Substitutions in a helical minibinder against a Bacteroidota histidine kinase

The starting design is a 64-residue minibinder that lays its first two helices against a histidine kinase from Bacteroidota. All structures and binding changes here come from computer prediction, and none is a laboratory measurement.

Starting design: QSSYELSAAERRVFRRLKEFLRRENGSRAIYERVAEQFQEAMEFFFGRRGEFLAERFEEFIEEL

Target: MKCSILIVEDNFIIQMFLEEILLGCGEHTVKTANNAAKALQVLEDFKPHVILMDIGIGPGLDGIEVAEIIKEKYNIPIVFLTGNSDQATIVRAHKADPIHFIFKPIDECKLLTEFAVIEEKLVELSFM

Modelled complex:
């Protein structure tokens, strides 16, 4: 499947790893943003099939808050990347209605496996 | 146990990172920020085992 992907992550090394791994596994288009303002700017001209959202971005708004802002303007599936097993954070994240969670650590093998599941979900949504 | 193989994606990332640091001409503030972000990235991808990889950051950079 050819996917257009927006990665929202404030660590530029993490961005580079995620980008290079996803570009290496298929004919994907990947763009990145390091905060809410950049993400909204990218979305003006880029129509991703999915957003990979790191919950732990900062300072300022966290990834759940950014996802909520994005969902006010766009109907784009959200996947949260999270290292936090804190129940309160997961409950908060579910309120943004994501299609999937990927729990850290997220090595290359895990990212590829989880992205295949995400692709299946995106196909299912596309044919609804 | 000390043998490792970098994936193609990892090789591309390290090449991009080395090029970035070379262009910044060794600014101390930029170096310290990159070192901190490298530690976070290793923890992101490898969890607590990433602390070992993060400690080797200076070795990787000095080979530039």
């Amino acid at each position: 499947m050819k996917c257009s992907i927006l990665i929202v992550e404030d660590n530029f090394i993490i961005q580079m790893f995620l980008e290079e791994i996803l570009l290496g596994c298929g004919e994907h288009t990947v763009k990145t943003a390091n905060n809410a303002a950049k993400a909204l700017q990218v979305l003006e001209d880029f129509k991703p099939h999915v957003i990979l959202m790191d919950i732990g971005i900062g300072p300022g708004l966290d990834g759940i808050e950014v996802a909520e802002i994005i969902k006010e303007k766009y109907n784009i599936p959200i996947v949260f990347l999270t290292g936090n097993s804190d129940q309160a954070t997961i409950v908060r994240a579910h309120k943004a209605d994501p299609i999937h969670f990927i729990f850290k650590p997220i090595d290359e093998c895990k990212l590829l496996t989880e992205f295949a599941v995400i692709e299946e979900k995106l196909v299912e949504l596309s044919f609804m | 146990q000390s043998s490792y193989e970098l994936s193609a994606a990892e090789r591309r990332v390290f090449r991009r990172l080395k090029e970035f640091l070379r262009r910044e001409n060794g600014s101390r503030a930029i170096y310290e920020r990159v070192a901190e972000q490298f530690q976070e990235a290793m923890e992101f991808f490898f969890g607590r085992r990433g602390e070992f990889l993060a400690e080797r950051f200076e070795e990787f950079i000095e080979e530039l």

The binder covers a hydrophobic patch formed by target F12, I13, I14, M16, F17 and L18. Binder helix 1 contributes V13 and L17, while R12 and R16 reach the acidic edge at target E19 and E20. Helix 2 contributes F38, A41 and F44, which also meets the target loop around I106. Each mutant is built on and compared with the template, the best design so far. Substitutions always refer to the binder.

With S7L/V13Q, binding is likely to be poorer. Leucine cannot keep the hydrogen bond from S7 to target E108. V13 rests against target M16, F17 and E20, whereas the polar glutamine retains only F17, and binder A9 and E10 lose their packing too. Either substitution could be loosening helix 1.

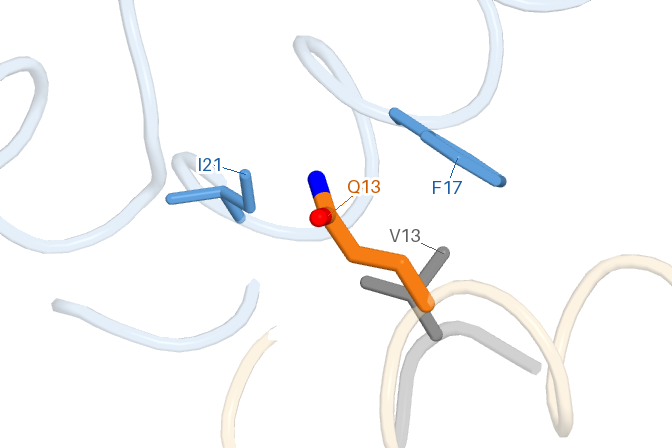
V13Q near target F17 and I21, with the old binder laid onto the new pose, the old side chain gray, the new one orange and target residues blue. In every panel, a dashed line is a polar contact in that particular model; the description keeps to bonds found in a majority of the models.

For L17I/F46P, binding rises, per the model. Isoleucine gives up target F12 but keeps I13 and M16. F46 only grazes target P105, while proline sits against both P105 and D107. Binder A41 gains target I14 and binder L53 gains F17, although F45 loses I14 and L18. The compact, rigid proline may suit the target loop, but the credit belongs to the pair. This mutant becomes the template.

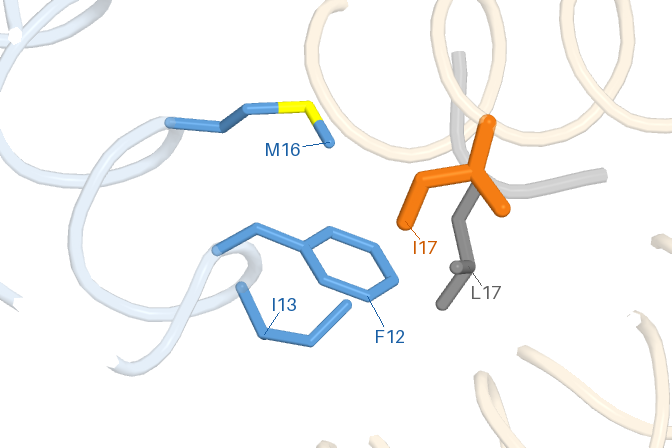
L17I with target F12, I13 and M16.

The R16K/Q37Y mutant is expected to keep the template's affinity. Lysine preserves the positive charge, the packing on target M16 and the salt bridge to E20, though not the one to E19. Tyrosine drops a hydrogen bond to the backbone of target F12 but still lies against N11 and F12. The lost bonds appear dispensable in this combination, and the template stays.

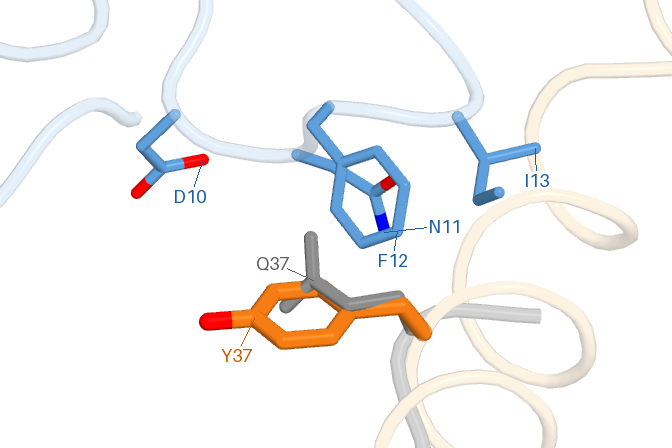
Q37Y with target D10, N11, F12 and I13.

For R16E/F45V, predicted affinity falls sharply. Glutamate replaces the salt bridges to target E19 and E20 with a negative charge close to E20, which should repel it. The short valine no longer reaches target F17, and binder L53 loses that ring as well. Both the charge reversal and the thinner hydrophobic cover are plausible causes.

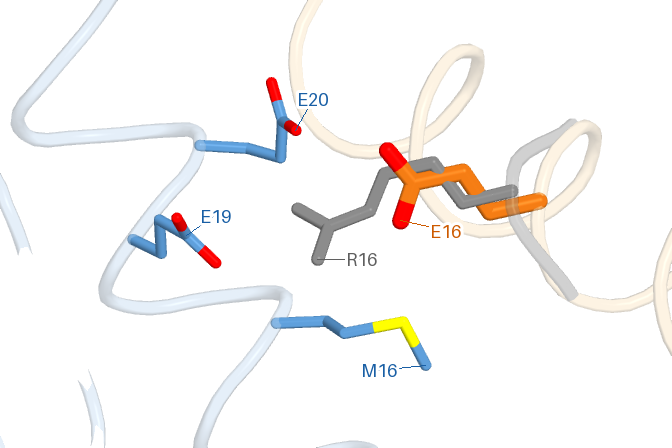
R16E with target M16, E19 and E20.

S7M/R16Y is predicted to reduce binding greatly. The model cannot place this mutant on the target with confidence, so its contacts cannot be read. Chemically, methionine lacks the hydroxyl that S7 offers target E108, and tyrosine lacks the charge that R16 offers E19 and E20.

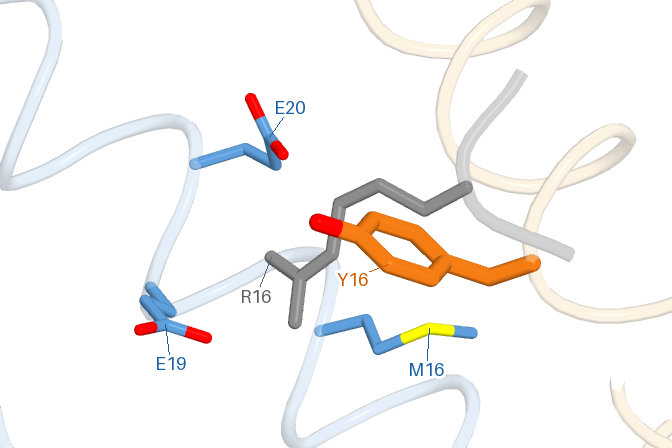
R16Y with target M16, E19 and E20.

If S7Y/R12Q is introduced, binding is likely to be comparable. Tyrosine only brushes target E108, where serine makes a hydrogen bond, and glutamine lies against target E20 much as arginine does. This suggests that neither the bond at position 7 nor the charge at position 12 is essential. The template is unchanged.

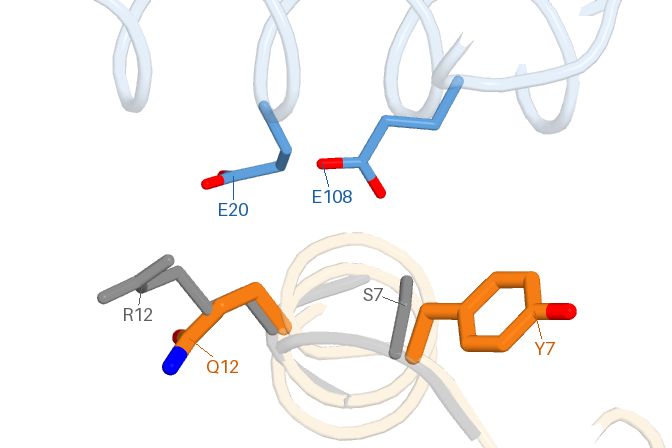
R12Q and S7Y with target E20 and E108.

With E10Q/F38W, modelled binding drops. Glutamine keeps the contact with target F17, and tryptophan adds F17 to the I13 contact made by F38. Elsewhere, however, binder F44 loses its backbone hydrogen bond to target I106, A41 loses I14 and P46 loses P105. The larger ring may be nudging the end of helix 2 out of position, though it is not tested alone.

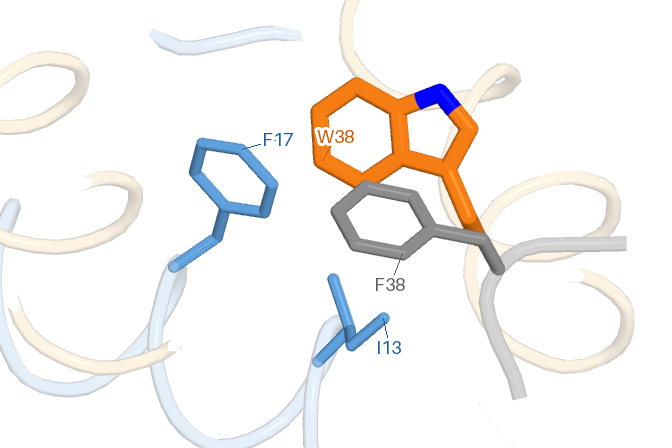
F38W with target I13 and F17.

The A9G/A41S mutant should hold the template's affinity, according to the prediction. Without a methyl group, position 9 has only glancing contact with target E20 and I21. Serine is small enough to fit against target I13 and I14 as alanine does. Binder F44 picks up target F17 as L53 lets it go, which may even things out. Neither substitution is kept.

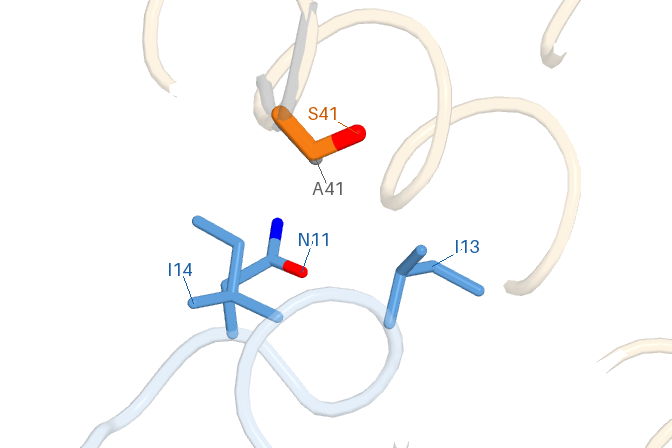
A41S with target N11, I13 and I14.

For R12V/L53P, computed affinity falls far below the template's. Valine still touches target E20, but proline loses the contact L53 makes with target F17. Binder S7 and A9 also come away from their partners. Proline inside a helix removes a backbone hydrogen bond and tends to kink it, so distortion of helix 3 is a reasonable suspect, without clearing the valine.

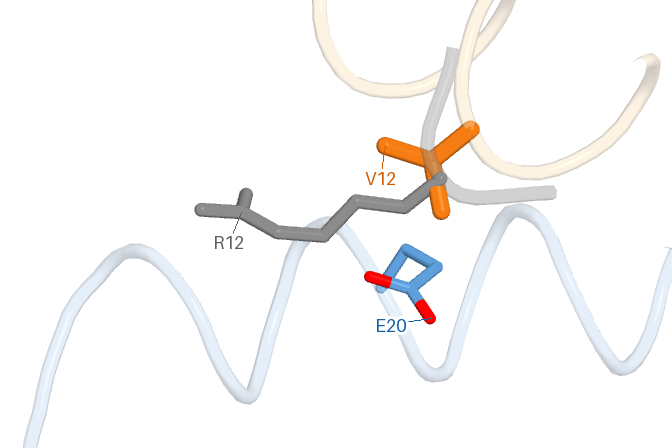
R12V with target E20.

The prediction for R16L/F38Y is reduced binding. Leucine lies against target M16 and E20 but cannot form salt bridges. Tyrosine keeps target I13 and reaches F17, while binder L53 loses F17. Nonpolar contact seems a poor replacement for charge at position 16, and the added hydroxyl at 38 may also be awkward in hydrophobic surroundings.

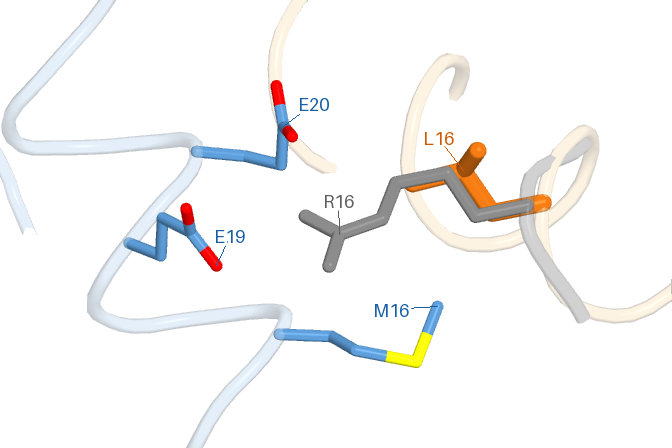
R16L with target M16, E19 and E20.

If R16Y/F38H is made, binding is likely to be much poorer. No reliable arrangement of the complex emerges, so there are no contacts to explain it. The pair removes the positive charge facing target E19 and E20 and swaps the ring that covers I13 for a more polar one. R16Y is common to this mutant and the similarly unresolved S7M/R16Y, which casts suspicion on it.

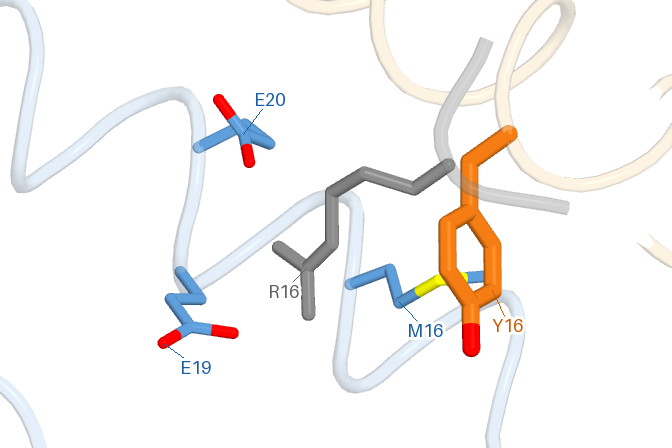
R16Y with target M16, E19 and E20.

With V13I/R16N, binding drops in the model. Isoleucine keeps valine's partners, target M16, F17 and E20, but the short, neutral asparagine hardly reaches M16 or E20 and makes no salt bridge. Binder A9, E10 and L53 also shed contacts. The result fits a need for a long, positive side chain at 16, although the extra bulk at 13 may contribute.

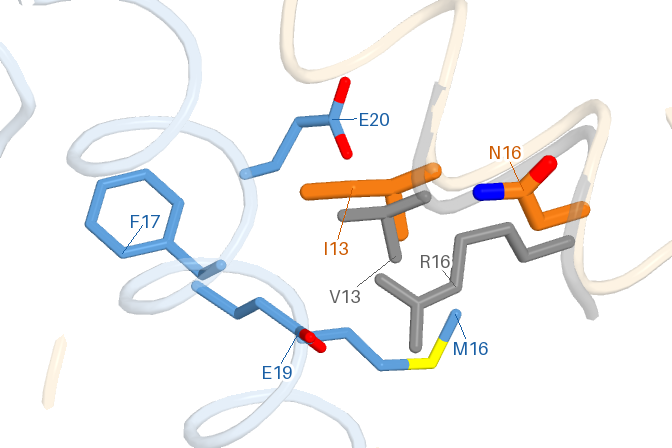
V13I and R16N with target M16, F17, E19 and E20.

The Q1L/E40S mutant is expected to match the template's affinity. Q1 only skims target E108, and leucine makes no lasting contact. Position 40 stays at the fringe of target N11 as either glutamate or serine. There is apparently little to gain or lose at these peripheral sites, and the template stands.

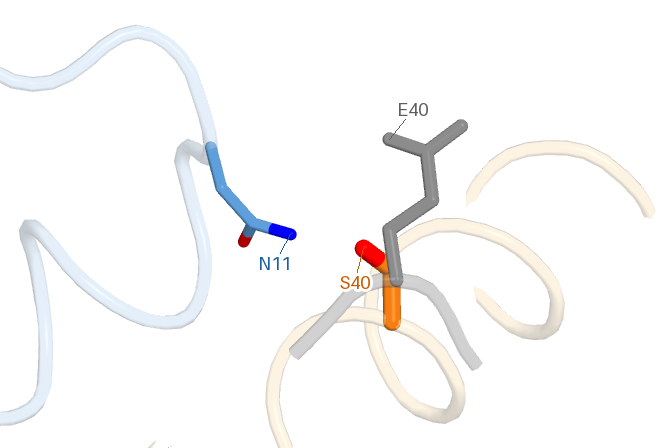
E40S with target N11.

For S7T/R48A, predicted affinity rises. Threonine keeps the hydrogen bond to target E108 and adds packing against it, plausibly through its extra methyl group. Position 48 in helix 3 has no stable target contact before or after, so any effect of the helix-favoring alanine would be indirect. Both substitutions pass into the new template.

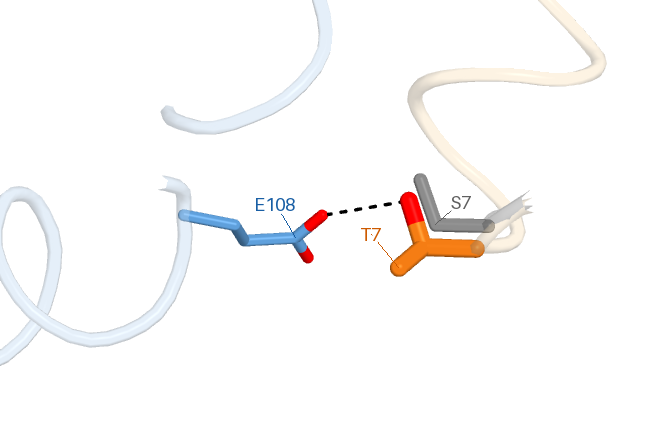
S7T with target E108.

A8E/R33E is predicted to do essentially nothing to binding. Neither position holds a contact with the target in the template or the mutant. The added negative charge is presumably too far from the target's acidic residues to matter. The template is retained.

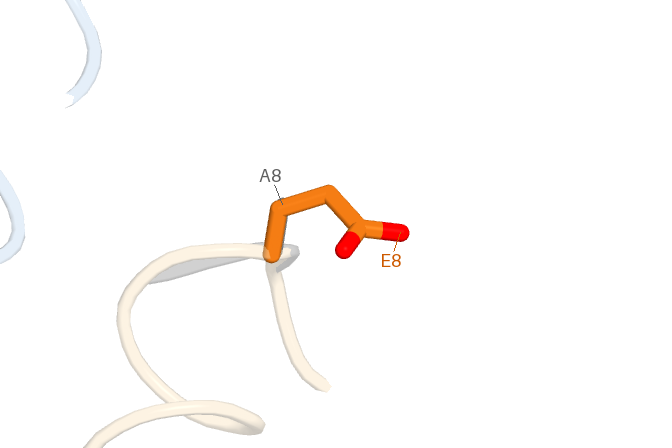
A8E, with no target residue close enough to be drawn.

If T7S/F45L is made, binding is likely to be comparable. Serine keeps the hydrogen bond to target E108 without the added packing, and leucine trades the F45 contact with target F17 for one with D107. Either both changes are minor or they offset each other, which cautions against crediting threonine alone for the earlier gain. The template keeps T7 and F45.

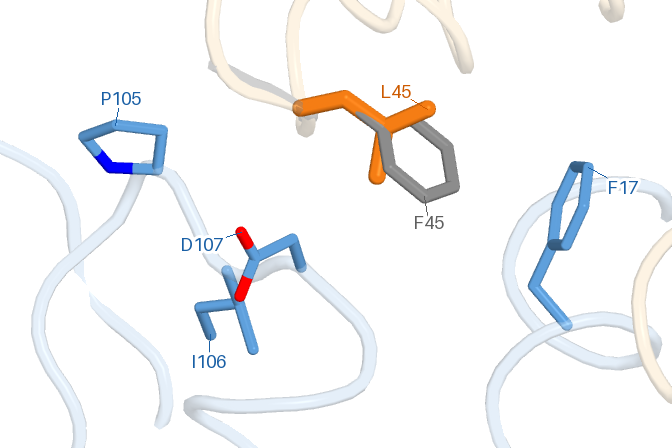
F45L with target F17, P105, I106 and D107.

With R16Y/F45Y, binding drops steeply, per the model. Y16 stays against target M16, but the salt bridges to E19 and E20 are gone. Y45 keeps target F17 and adds D107, and binder E40 gains a hydrogen bond to N11. These additions evidently do not compensate, and the result agrees with the other mutants that lose the positive charge at 16.

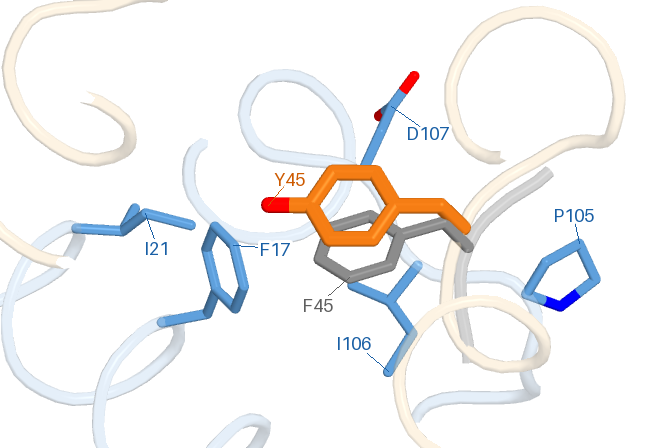
F45Y with target F17, I21, P105, I106 and D107.

The F38H/F45Y mutant is expected to lose much of its affinity. F38 in this template covers target I13 and F17, whereas histidine reaches only I13, and binder L53 also loses F17. Y45 again touches target F17 and D107. R16 is intact here, so the loss may reflect more polar rings around the hydrophobic patch, with the share of each unknown.

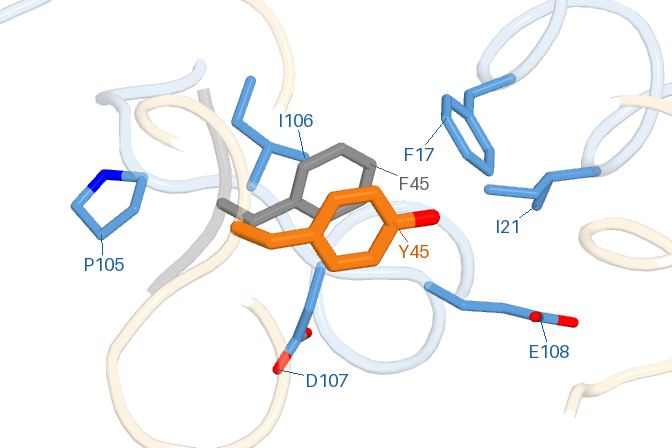
F45Y with target F17, I21, P105, I106, D107 and E108.

For E10Y/R12N, predicted affinity falls a long way. Tyrosine keeps target F17 and replaces an unfavorable approach of like charges at E108 with packing and a hydrogen bond. Asparagine hydrogen-bonds to target E20 but loses arginine's salt bridge and its bond to the backbone there. Since the uncharged Q12 is tolerated in an earlier mutant, the contacts do not readily explain so large a loss.

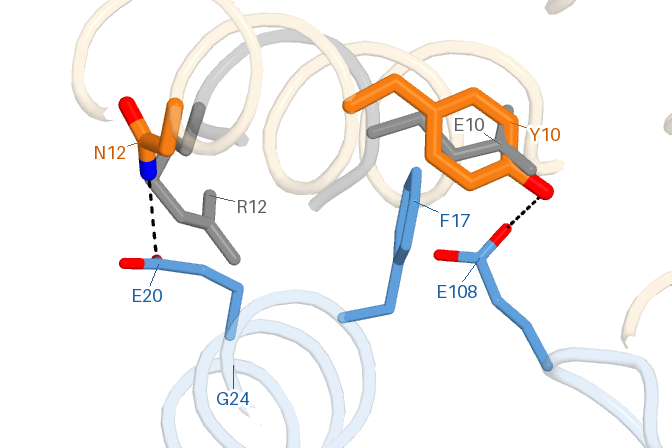
E10Y and R12N with target F17, E20, G24 and E108.

The best design overall carries S7T/L17I/F46P/R48A. It is predicted to bind far better than the starting design, and its interface is modelled with confidence.

Final design: QSSYELTAAERRVFRRIKEFLRRENGSRAIYERVAEQFQEAMEFFPGARGEFLAERFEEFIEEL

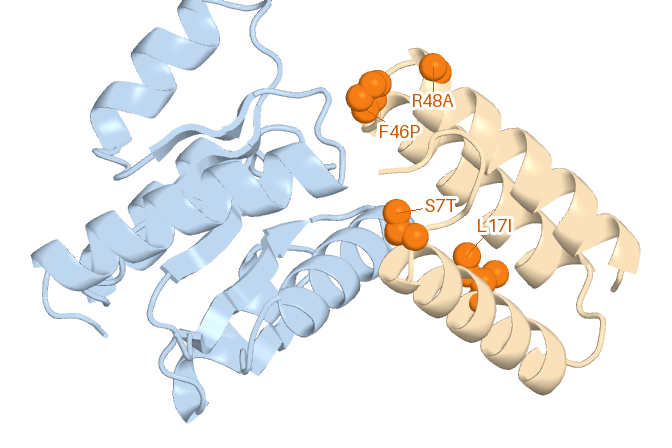
The whole final complex, with the target pale blue, the binder pale orange and the side chains that differ from the start as orange spheres.

The predictions favor a close, nonpolar fit over target I13, I14, M16 and F17, supplied by binder V13, I17, F38, A41, F44, F45 and L53. Phenylalanine is preferred at 38, a small side chain fits at 41, and phenylalanine or leucine serves at 45. Along the target loop, the favored design has F44 hydrogen-bonded backbone to backbone with I106 and a proline at 46 against P105 and D107. At the acidic edge, the most consistent preference is for arginine or lysine at binder position 16, facing target E19 and E20. Threonine or serine at 7 can hydrogen-bond to target E108, and arginine or glutamine at 12 can lie against E20. Binder positions 1, 8, 33 and 40 appear permissive.

Because the substitutions come in pairs, the cautions are inferences. The predictions argue against neutral or acidic residues at 16, bulkier or more polar rings at 38, tyrosine at 45 and proline at 53 in helix 3. Mutants that replace binder E10 or V13 also fare worse. An added contact is not enough when it comes at the expense of the salt bridge from position 16 or the fit over the hydrophobic patch.